# Reading an antibody interface with a cyanobacterial antitoxin

The starting design is an antibody Fv that lies across the helices and an acidic loop of an addiction module antitoxin from Cyanophyceae, or possibly one domain of it. All structures and binding effects here are computed estimates that would need experimental confirmation.

Target: MTSVQISASDSYQDYLITSLKVPEEAAGYLDAILEEENPEPNLLLSALEDVAIALGEVKLSSEKSKLHQQKLKDFLHKQEIEVVYELSSWLKVLGLKLTVKVSED

Starting design: VH: QVQLQQSGAEVKKPGESLKISCEASGYNFRYYLIGWVRQMPGKGLEWMGIIDFAGPYRRYSPPFQGQVTITADRSITTAYLEWSSLKASDTAMYYCARRGRLSPWTMGQPWGQGTLVTVSS VL: DIQMTQSPDSLAVSLGERATINCESSQTLYSSKYNGNALAWYQQKPGQPPKLLISWASYRRSGVPDRFSGSGSGTSFTLTISSLQAEDVAVYYCQQGYSGHTTFGQGTRLEIK

Structure prediction before any mutation:
């Protein structure tokens, strides 16, 4: 007897990607992820990959979108202080800006 | 603080309707989901379903599809679990729990304190 | 649905001794997207909501004592309490997060021998 395999959360993933195609939603999603006090492994990487897929489909050609996704993986494996600058530049291509604000008391 | 505050215990009769609530505070609820879990007396945990405050996403575990309705009111950051006609077998503790949009790493953190529903003649 | 089976259903362990709880899934919980296993462990004490102990099969959550650890991959997972304390008396549940219709194991009751 052959059992049927269930794929990982495909319907939720499609819903998530669609919602992130609006830049304001993508920015809020990343903000919420960055506010996580005790993030699980790969949380930020997974979130950035989702944003790259969603906004890449809107702002880039299919070919350029794939290249942009690979660029993310390439610089995030580096163990250099410059990763923050590379992330900032990478986000700008997707129409997003990394900023610093004073925390409210 | 991130908190999920549930409505108080309910004692109902079969056939009556009921709507229990889970009020969320202390986080950006827009980027998280709320799930509902049933625990029958002396039994384990059963996942009932999930809802996204920010949009139309809603899913039910198969045994609960058509048996309950999960809704939300974003204006008061509250999720609801609703029965149109309660049965004695609906007697259980009901928990809400926050789930991150990425499965399963933020699922079940935090949980509400639980709402005991007793359905008897 | 992905079925989750825990073993044993209950166990009694002497204070300070090792407790081991197993969880087996009906299919792999490994997600290549996240490079990890979508498995969590919960502790539930009487009259309390469940508490998340371990996520991603082995990631111990903040505030959870070091004596708790998770291991395993694919379809077979283990929760270990290296030195049982009195406050560890509870029911323990595993949960798969691989699909949108998450499921729990049936629970393992842990008592002091």
């Amino acid at each position: 007897m052959t059992s049927v395999q269930i794929s990982a959360s495909d319907s939720y993933q499609d819903y998530l990607i669609t919602s992130l195609k609006v830049p304001e939603e993508a920015a809020g999603y990343l903000d919420a992820i960055l506010e996580e006090e005790n993030p699980e492994p790969n949380l930020l990487l997974s979130a950035l990959e989702d944003v790259a897929i969603a906004l890449g489909e809107v702002k880039l050609s299919s070919e350029k979108s794939k290249l942009h996704q690979q660029k993310l993986k390439d610089f995030l494996h580096k163990q250099e202080i410059e990763v923050v600058y590379e992330l900032s530049s990478w986000l700008k291509v997707l129409g997003l800006k990394l900023t610093v604000k004073v925390s409210e008391d | 603080q991130v908190q999920l505050q549930q409505s108080g215990a309910e004692v109902k009769k079969p056939g009556e309707s009921l709507k229990i609530s889970c009020e969320a505070s202390g986080y950006n609820f827009r980027y998280y989901l709320i799930g509902w879990v049933r625990q029958m007396p002396g039994k384990g945990l059963e996942w009932m379903g999930i809802i996204d405050f920010a949009g139309p996403y809603r899913r039910y575990s198969p045994p609960f599809q058509g048996q309950v309705t999960i809704t939300a009111d974003r204006s008061i950051t509250t999720a609801y679990l609703e029965w149109s006609s309660l049965k004695a077998s609906d007697t259980a503790m009901y928990y809400c729990a926050r789930r991150g949009r990425l499965s399963p790493w933020t699922m079940g953190q935090p949980w509400g304190q639980g709402t005991l529903v007793t359905v008897s003649s | 649905d992905i079925q989750m089976t825990q073993s044993p259903d209950s166990l009694a362990v002497s204070l300070g001794e090792r407790a081991t709880i197993n969880c087996e899934s009906s299919q792999t919980l490994y997600s290549s997207k996240y490079n990890g296993n979508a498995l969590a462990w919960y502790q539930q004490k009487p009259g309390q909501p469940p508490k998340l102990l371990i996520s991603w099969a082995s990631y111990r959550r903040s505030g959870v004592p070091d004596r708790f650890s998770g291991s395993g991959s694919g379809t077979s997972f283990t929760l270990t309490i290296s030195s049982l304390q009195a406050e560890d008396v509870a029911v323990y549940y595993c949960q798969q997060g691989y699909s949108g219709h998450t499921t729990f194991g049936q629970g393992t009751r842990l008592e002091i021998k």

H: and L: mark the binder's heavy and light chains, each numbered sequentially rather than by an antibody scheme. Residues without a prefix belong to the target.

CDR-H1 rests on the helix bearing G28, Y29 and A32, while CDR-H2 gathers around Y12 and Y15. CDR-H3 reaches Y12, L16 and L43. CDR-L1 meets N42, S46 and D50, CDR-L2 covers the loop around E40, and CDR-L3 lies against S7 to S9.

## Trial 1: L:G100→K

Q: Would L:G100→K strengthen the predicted grip on the target?

A: No, predicted binding stays roughly where it was. This CDR-L3 glycine only grazes S9, and lysine finds no lasting partner. The pose shifts and H:W105 settles against Y12, but the starting design stays.

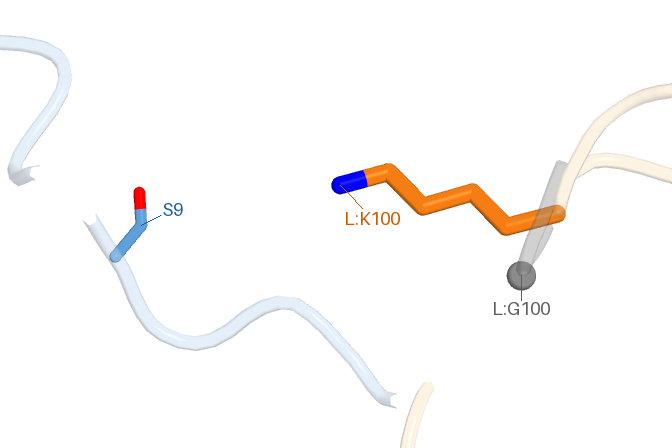
L:G100→K near S9, with the old side chain in gray, the new one in orange and target residues in blue. In every panel, a dashed line is a polar contact in that particular model; the discussion ignores those that don't recur across predictions.

## Trial 2: H:S103→N/H:P104→S

Q: For predicted binding, is H:S103→N/H:P104→S an improvement or a regression?

A: Neither; it performs on par. These CDR-H3 residues start without steady contacts. Afterward the asparagine merely brushes Y12 and Q13, and the new serine engages nothing.

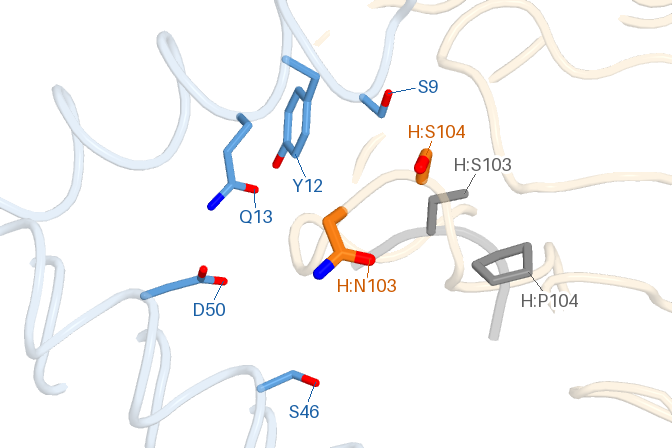
H:S103→N/H:P104→S near S9, Y12, Q13, S46 and D50, with the old binder laid onto the new pose.

## Trial 3: H:L102→V/L:Y98→V

Q: True or false: H:L102→V/L:Y98→V is predicted to bind less tightly than the best design so far.

A: False; it is predicted to bind more tightly. In CDR-H3, leucine packs against L43, whereas valine reaches Y29, I33 and L43 in a shifted pose. The shorter, beta-branched side chain may seat better in this hydrophobic patch.

In CDR-L3, L:V98 gives up the tyrosine's packing on S7 and A8 and its backbone hydrogen bond to S9. Elsewhere, L:K33 gains a hydrogen bond to S46, and L:N35 a backbone one to N42. Neither replacement can take sole credit, and both carry forward.

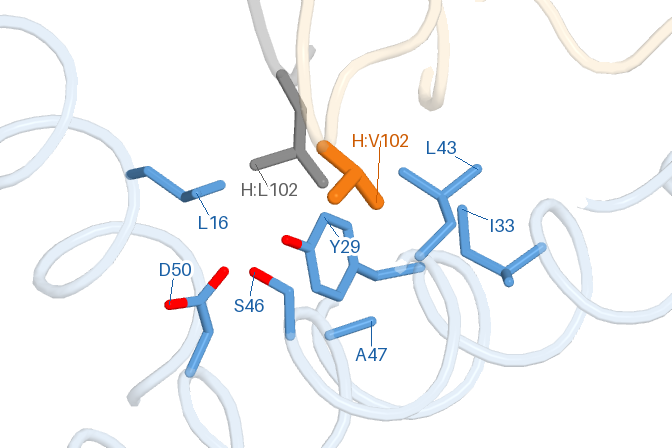
H:L102→V among Y29, I33, L43 and neighboring residues.

## Trial 4: H:D52→N/H:V102→L

Q: Would H:D52→N/H:V102→L tighten the modelled grip?

A: No, it weakens the modelled grip. Asparagine preserves the aspartate's hydrogen bond and packing with Y15. Leucine, however, leaves Y29 and I33 and lies against L43 and S46. As the pose shifts, H:P56 loses Y15 and H:R101 loses L16. This suggests leucine fits the patch poorly, though removing the charge at H:52 could also matter.

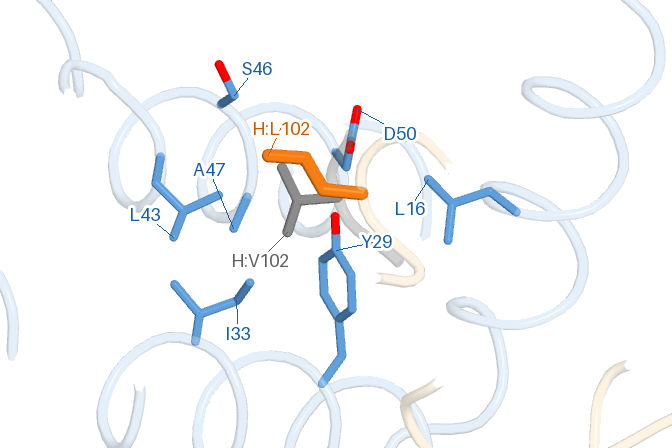
H:V102→L beside Y29, I33, L43 and S46.

## Trial 5: H:Y31→I/H:R59→L

Q: Does H:Y31→I/H:R59→L improve predicted binding or set it back?

A: It is a predicted regression. The CDR-H1 tyrosine covers G28, Y29 and A32, but isoleucine misses G28. A flat ring plausibly suits the opening that glycine leaves on a helix. In CDR-H2, arginine's hydrogen bond to S11 gives way to leucine against D10, an awkward partner for a hydrocarbon. The pose shifts, and either replacement could be responsible.

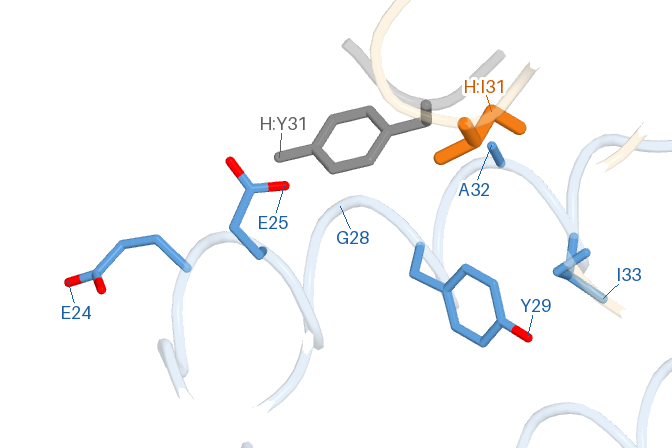
H:Y31→I against E25, G28, Y29 and A32.

## Trial 6: H:Y57→L

Q: True or false: H:Y57→L loosens predicted binding.

A: False; predicted binding is roughly equal. Leucine packs against Y12 and Y15 just as tyrosine does, so hydrophobic bulk seems sufficient at this CDR-H2 position. With no clear gain, tyrosine stays.

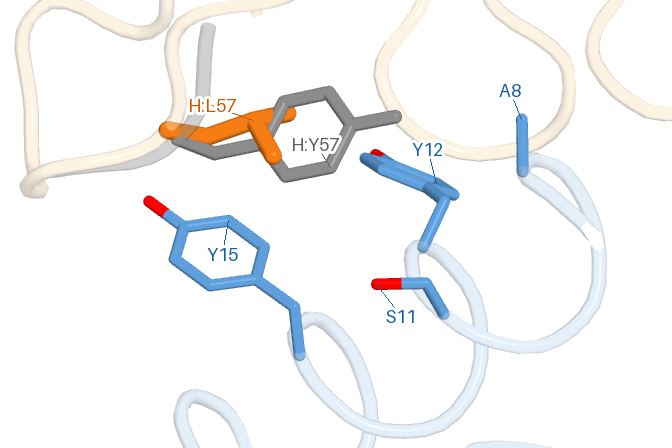
H:Y57→L beside Y12 and Y15.

## Trial 7: H:G55→F/L:S55→H

Q: Would H:G55→F/L:S55→H be expected to strengthen the grip?

A: No, the predicted grip weakens. The CDR-H2 glycine hydrogen-bonds to Y15 through its backbone. Phenylalanine instead packs against Y15 and S19, while H:P56 loses Y15. At the light-chain framework position, serine's hydrogen bond to E40 becomes a glancing histidine contact with N38 and E40, and the L:R61 salt bridge to E40 disappears. Added bulk may crowd either site.

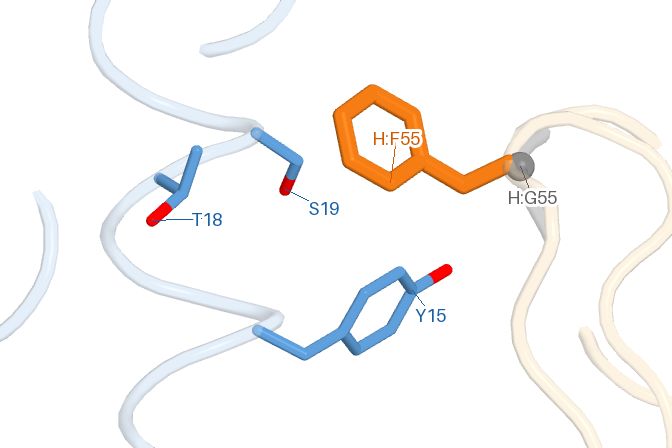
H:G55→F near Y15, T18 and S19.

## Trial 8: L:R60→H/L:S99→L

Q: Is L:R60→H/L:S99→L a predicted improvement or a regression?

A: Neither; it is predicted to be on par. L:60 in CDR-L2 skims N38 before and after, and L:99 in CDR-L3 does the same with S9. At the rim of the interface, side-chain chemistry apparently matters little.

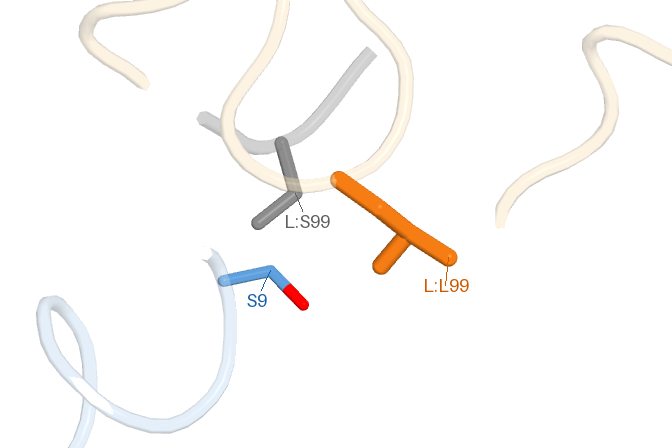
L:S99→L near S9.

## Trial 9: H:G55→T/L:Y59→M

Q: True or false: H:G55→T/L:Y59→M is modelled to bind less tightly than the best design so far.

A: True, modelled binding is weaker. Threonine replaces glycine's backbone hydrogen bond to Y15 with packing, and in the shifted pose H:D52 moves from Y15 to Y12. In CDR-L2, methionine keeps the tyrosine's contact with E40 but loses P41, and prolines often pack well against aromatic rings. Both larger residues tried at H:55 appear in setbacks, which hints that glycine fits best, although neither is tested alone.

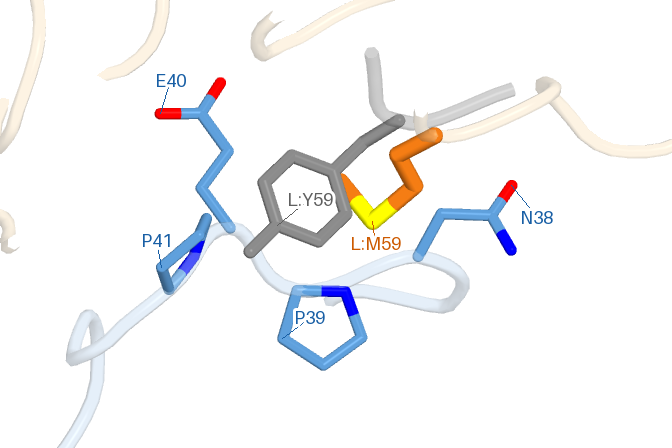
L:Y59→M beside N38, P39, E40 and P41.

## Trial 10: L:R61→E/L:S99→N

Q: Would L:R61→E/L:S99→N give a stronger predicted hold?

A: No, the predicted hold hardly changes. The CDR-L2 arginine forms salt bridges with E36 and E40 and hydrogen-bonds to the N38 backbone; glutamate keeps none of this. L:N99 grazes S9 as serine does. Hydrogen bonds to S46, N42 and E40 also vanish elsewhere. The contacts do not explain why these losses cost so little.

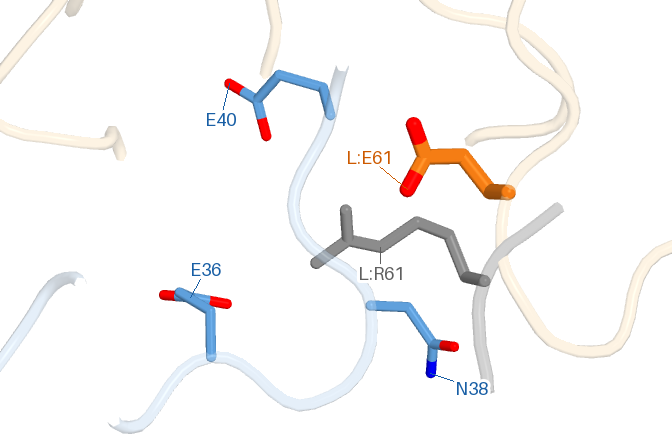
L:R61→E near E36, N38 and E40.

## Trial 11: H:P56→V/H:M107→L

Q: In computed binding, is H:P56→V/H:M107→L a step forward or back?

A: A step back in the prediction. Valine still packs against Y15, and leucine in CDR-H3 loses only methionine's faint touch on E40. Yet the pose shifts, breaking the contacts of H:R101 with L16, L:K33 with S46 and L:N35 with N42. The cost may lie in that wider rearrangement.

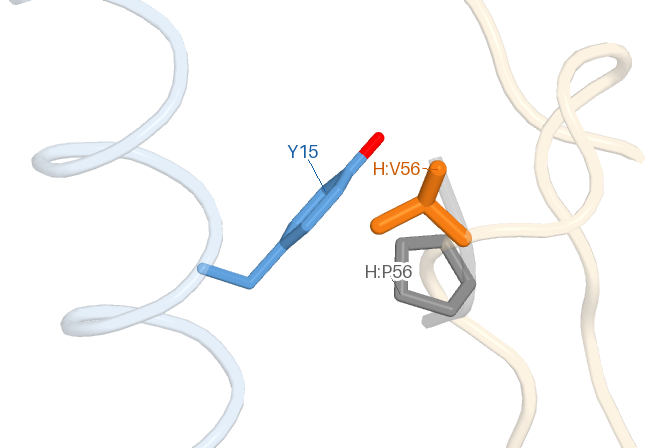
H:P56→V against Y15.

## Trial 12: L:Y34→T/L:S99→I

Q: True or false: L:Y34→T/L:S99→I weakens predicted binding.

A: False; the prediction is about level. In CDR-L1, threonine loses the tyrosine's packing on S46 but keeps the hydrogen bond to N42, which comes from the backbone and needs no particular side chain. L:I99 loses a marginal contact with S9. The L:K33 bond to S46 and L:S55 bond to E40 also go, apparently at little cost.

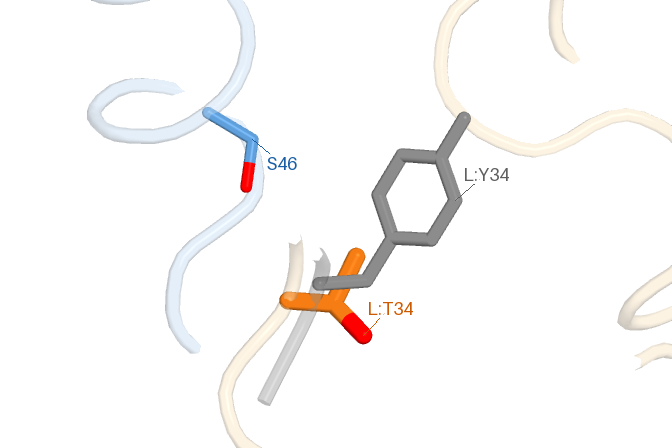
L:Y34→T near S46.

## Trial 13: H:G100→K

Q: Would H:G100→K strengthen how the binder is predicted to grip the target?

A: Yes, it strengthens predicted binding. This CDR-H3 glycine has no steady contact, whereas lysine packs against E36 and L43 and forms salt bridges with E36 and E40. Its hydrocarbon stem and positive tip seem well matched to an acidic loop beside a hydrophobic patch.

Elsewhere, H:V102 adds A47, L:Y34 adds L43, and H:Y57 hydrogen-bonds to the A8 backbone. As the only replacement, the lysine earns the credit and carries forward.

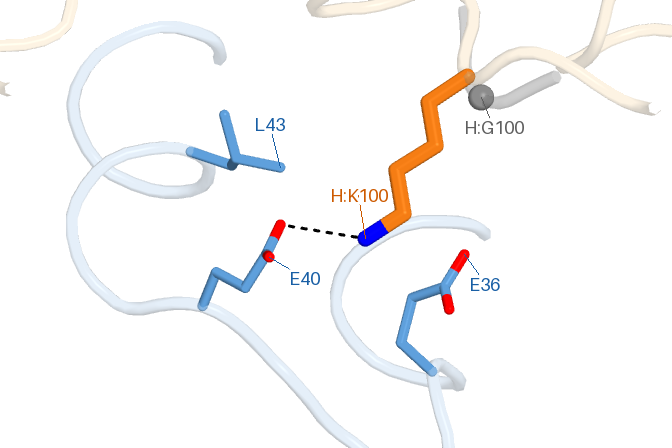
H:G100→K with E36, E40 and L43.

## Trial 14: H:Y31→F/L:Y34→H

Q: Is H:Y31→F/L:Y34→H an improvement or a regression in modelled binding?

A: Neither; it is modelled to perform on par. Phenylalanine covers G28, Y29 and A32 as tyrosine does, supporting the idea that the ring matters more than the hydroxyl. Histidine keeps the backbone bond to N42 and packing on L43, but lets go of S46.

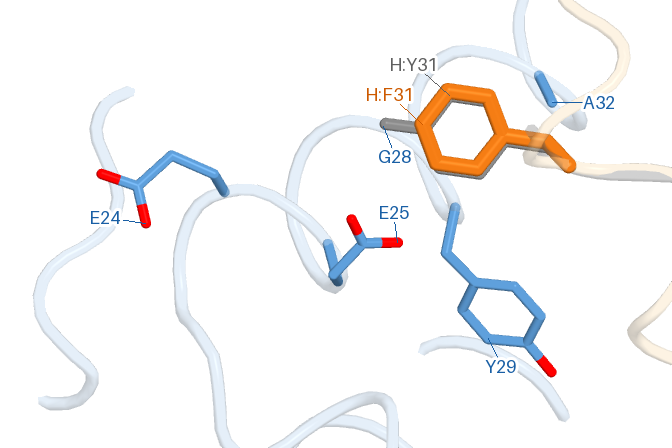
H:Y31→F against G28, Y29 and A32.

## Trial 15: H:P56→I

Q: True or false: H:P56→I is expected to bind less tightly than the best design so far.

A: False; expected binding is much the same. Isoleucine takes over proline's packing on Y15, although H:D52 loses its packing there and H:G55 its backbone hydrogen bond. Proline therefore looks dispensable, and that bond alone is unlikely to explain the earlier setbacks involving H:55.

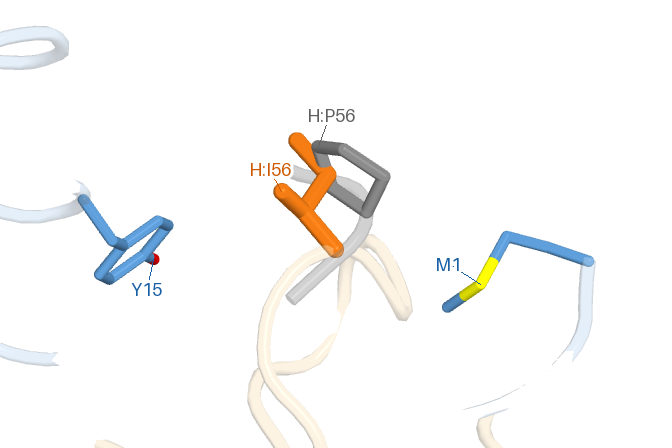
H:P56→I near M1 and Y15.

## Trial 16: L:V98→G

Q: Would L:V98→G firm up the predicted grip?

A: No, predicted binding stays about where it is. Neither valine nor glycine holds a steady target contact, so the valine side chain seems to contribute little directly.

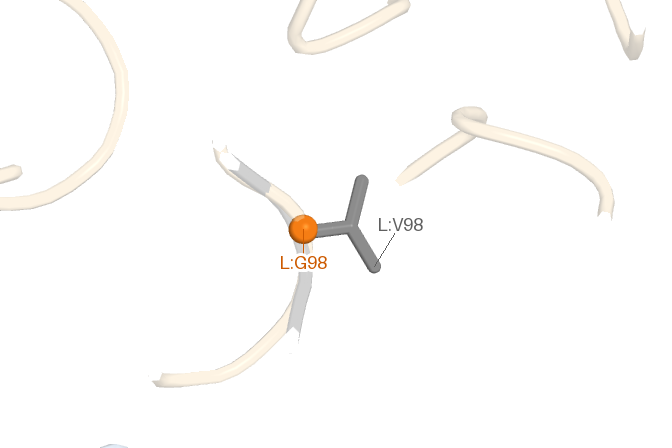
L:V98→G, with no target residue close enough to be drawn.

## Trial 17: H:V102→I

Q: For predicted binding, is H:V102→I a gain or a loss?

A: Neither; the two are predicted to be comparable. Isoleucine retains Y29, I33, L43 and A47 and adds S46. Because it is the same size as leucine, the patch seems to care more about beta branching than volume. Valine stays.

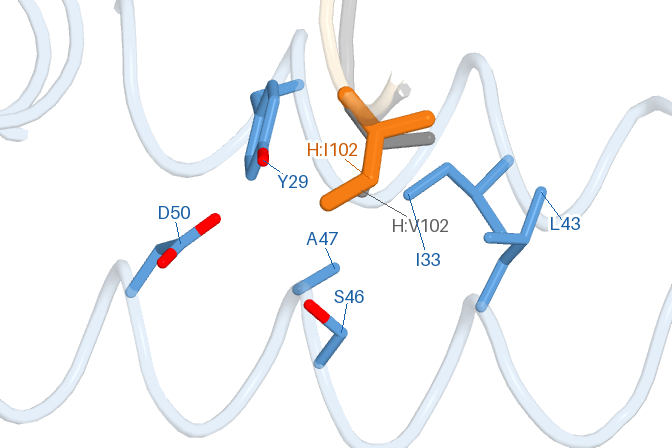
H:V102→I among Y29, I33, L43, S46 and A47.

## Trial 18: H:R101→K/L:R61→Y

Q: True or false: H:R101→K/L:R61→Y is predicted to bind less tightly than the best design so far.

A: False; predicted binding is tighter. In CDR-H3, lysine keeps the arginine's backbone hydrogen bond to Y12 and packing on L16 and Y29, losing the bond to S19. In CDR-L2, tyrosine exchanges a salt bridge with E40 for a hydrogen bond to it and packing on N38 and E40.

Elsewhere, H:Y31 gains a hydrogen bond to E25, L:S62 gains one to N38, and L:Y59 packs against P39. With H:K100 already pairing with E40, a ring may serve this loop better than another charge, but the replacements are not tested separately. Both carry forward.

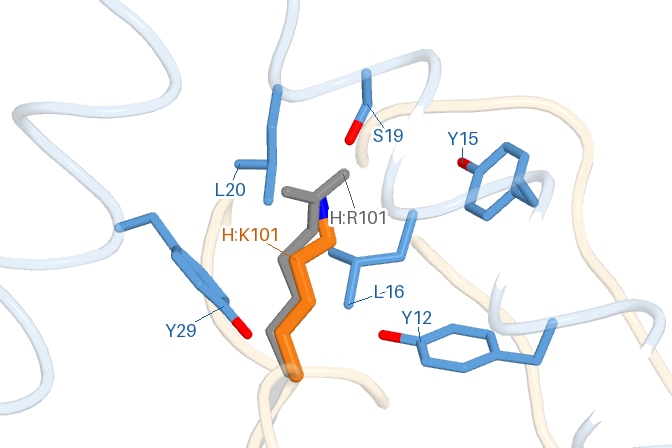
H:R101→K among Y12, L16, S19 and Y29.

## What this target wants from a binder

The best design overall: VH: QVQLQQSGAEVKKPGESLKISCEASGYNFRYYLIGWVRQMPGKGLEWMGIIDFAGPYRRYSPPFQGQVTITADRSITTAYLEWSSLKASDTAMYYCARRKKVSPWTMGQPWGQGTLVTVSS VL: DIQMTQSPDSLAVSLGERATINCESSQTLYSSKYNGNALAWYQQKPGQPPKLLISWASYRYSGVPDRFSGSGSGTSFTLTISSLQAEDVAVYYCQQGVSGHTTFGQGTRLEIK

It carries H:G100→K/H:R101→K/H:L102→V/L:R61→Y/L:Y98→V. It is predicted to bind far better than the starting design, with moderate confidence in the modelled interface.

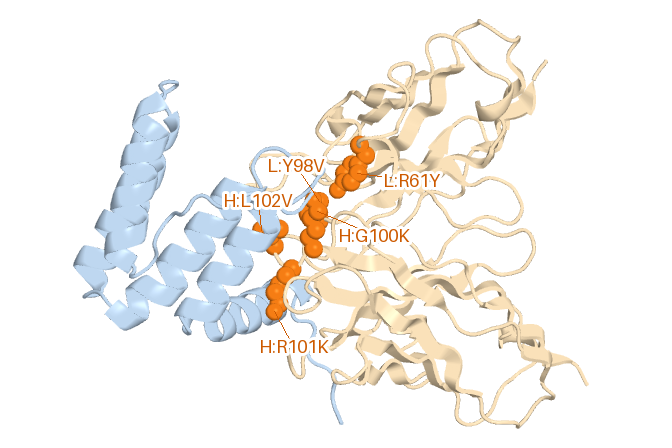
The whole final complex, with the target in pale blue, the binder in pale orange and side chains that differ from the start as orange spheres.

In CDR-H3, the predictions favor lysine at H:100 to pair with E36 and E40, the only gain traced to a single replacement. They also favor valine or isoleucine at H:102 against Y29, I33, L43 and A47. Between these, the long stem of H:K101 lies along L16 and Y29.

Around this center, the favored designs keep an aromatic ring at H:31 over G28 and hydrophobic side chains at H:56 and H:57 around Y15. Tyrosines at L:59 and L:61 cover the loop from N38 to P41. Replacements at L:99, L:100, H:103 and H:104, which have little direct contact when tested, bring no predicted gain.

The predictions argue for avoiding leucine at H:102, bulk at H:55 or L:55, and loss of the ring at H:31 or L:59. Each warning comes from paired replacements, so it remains tentative.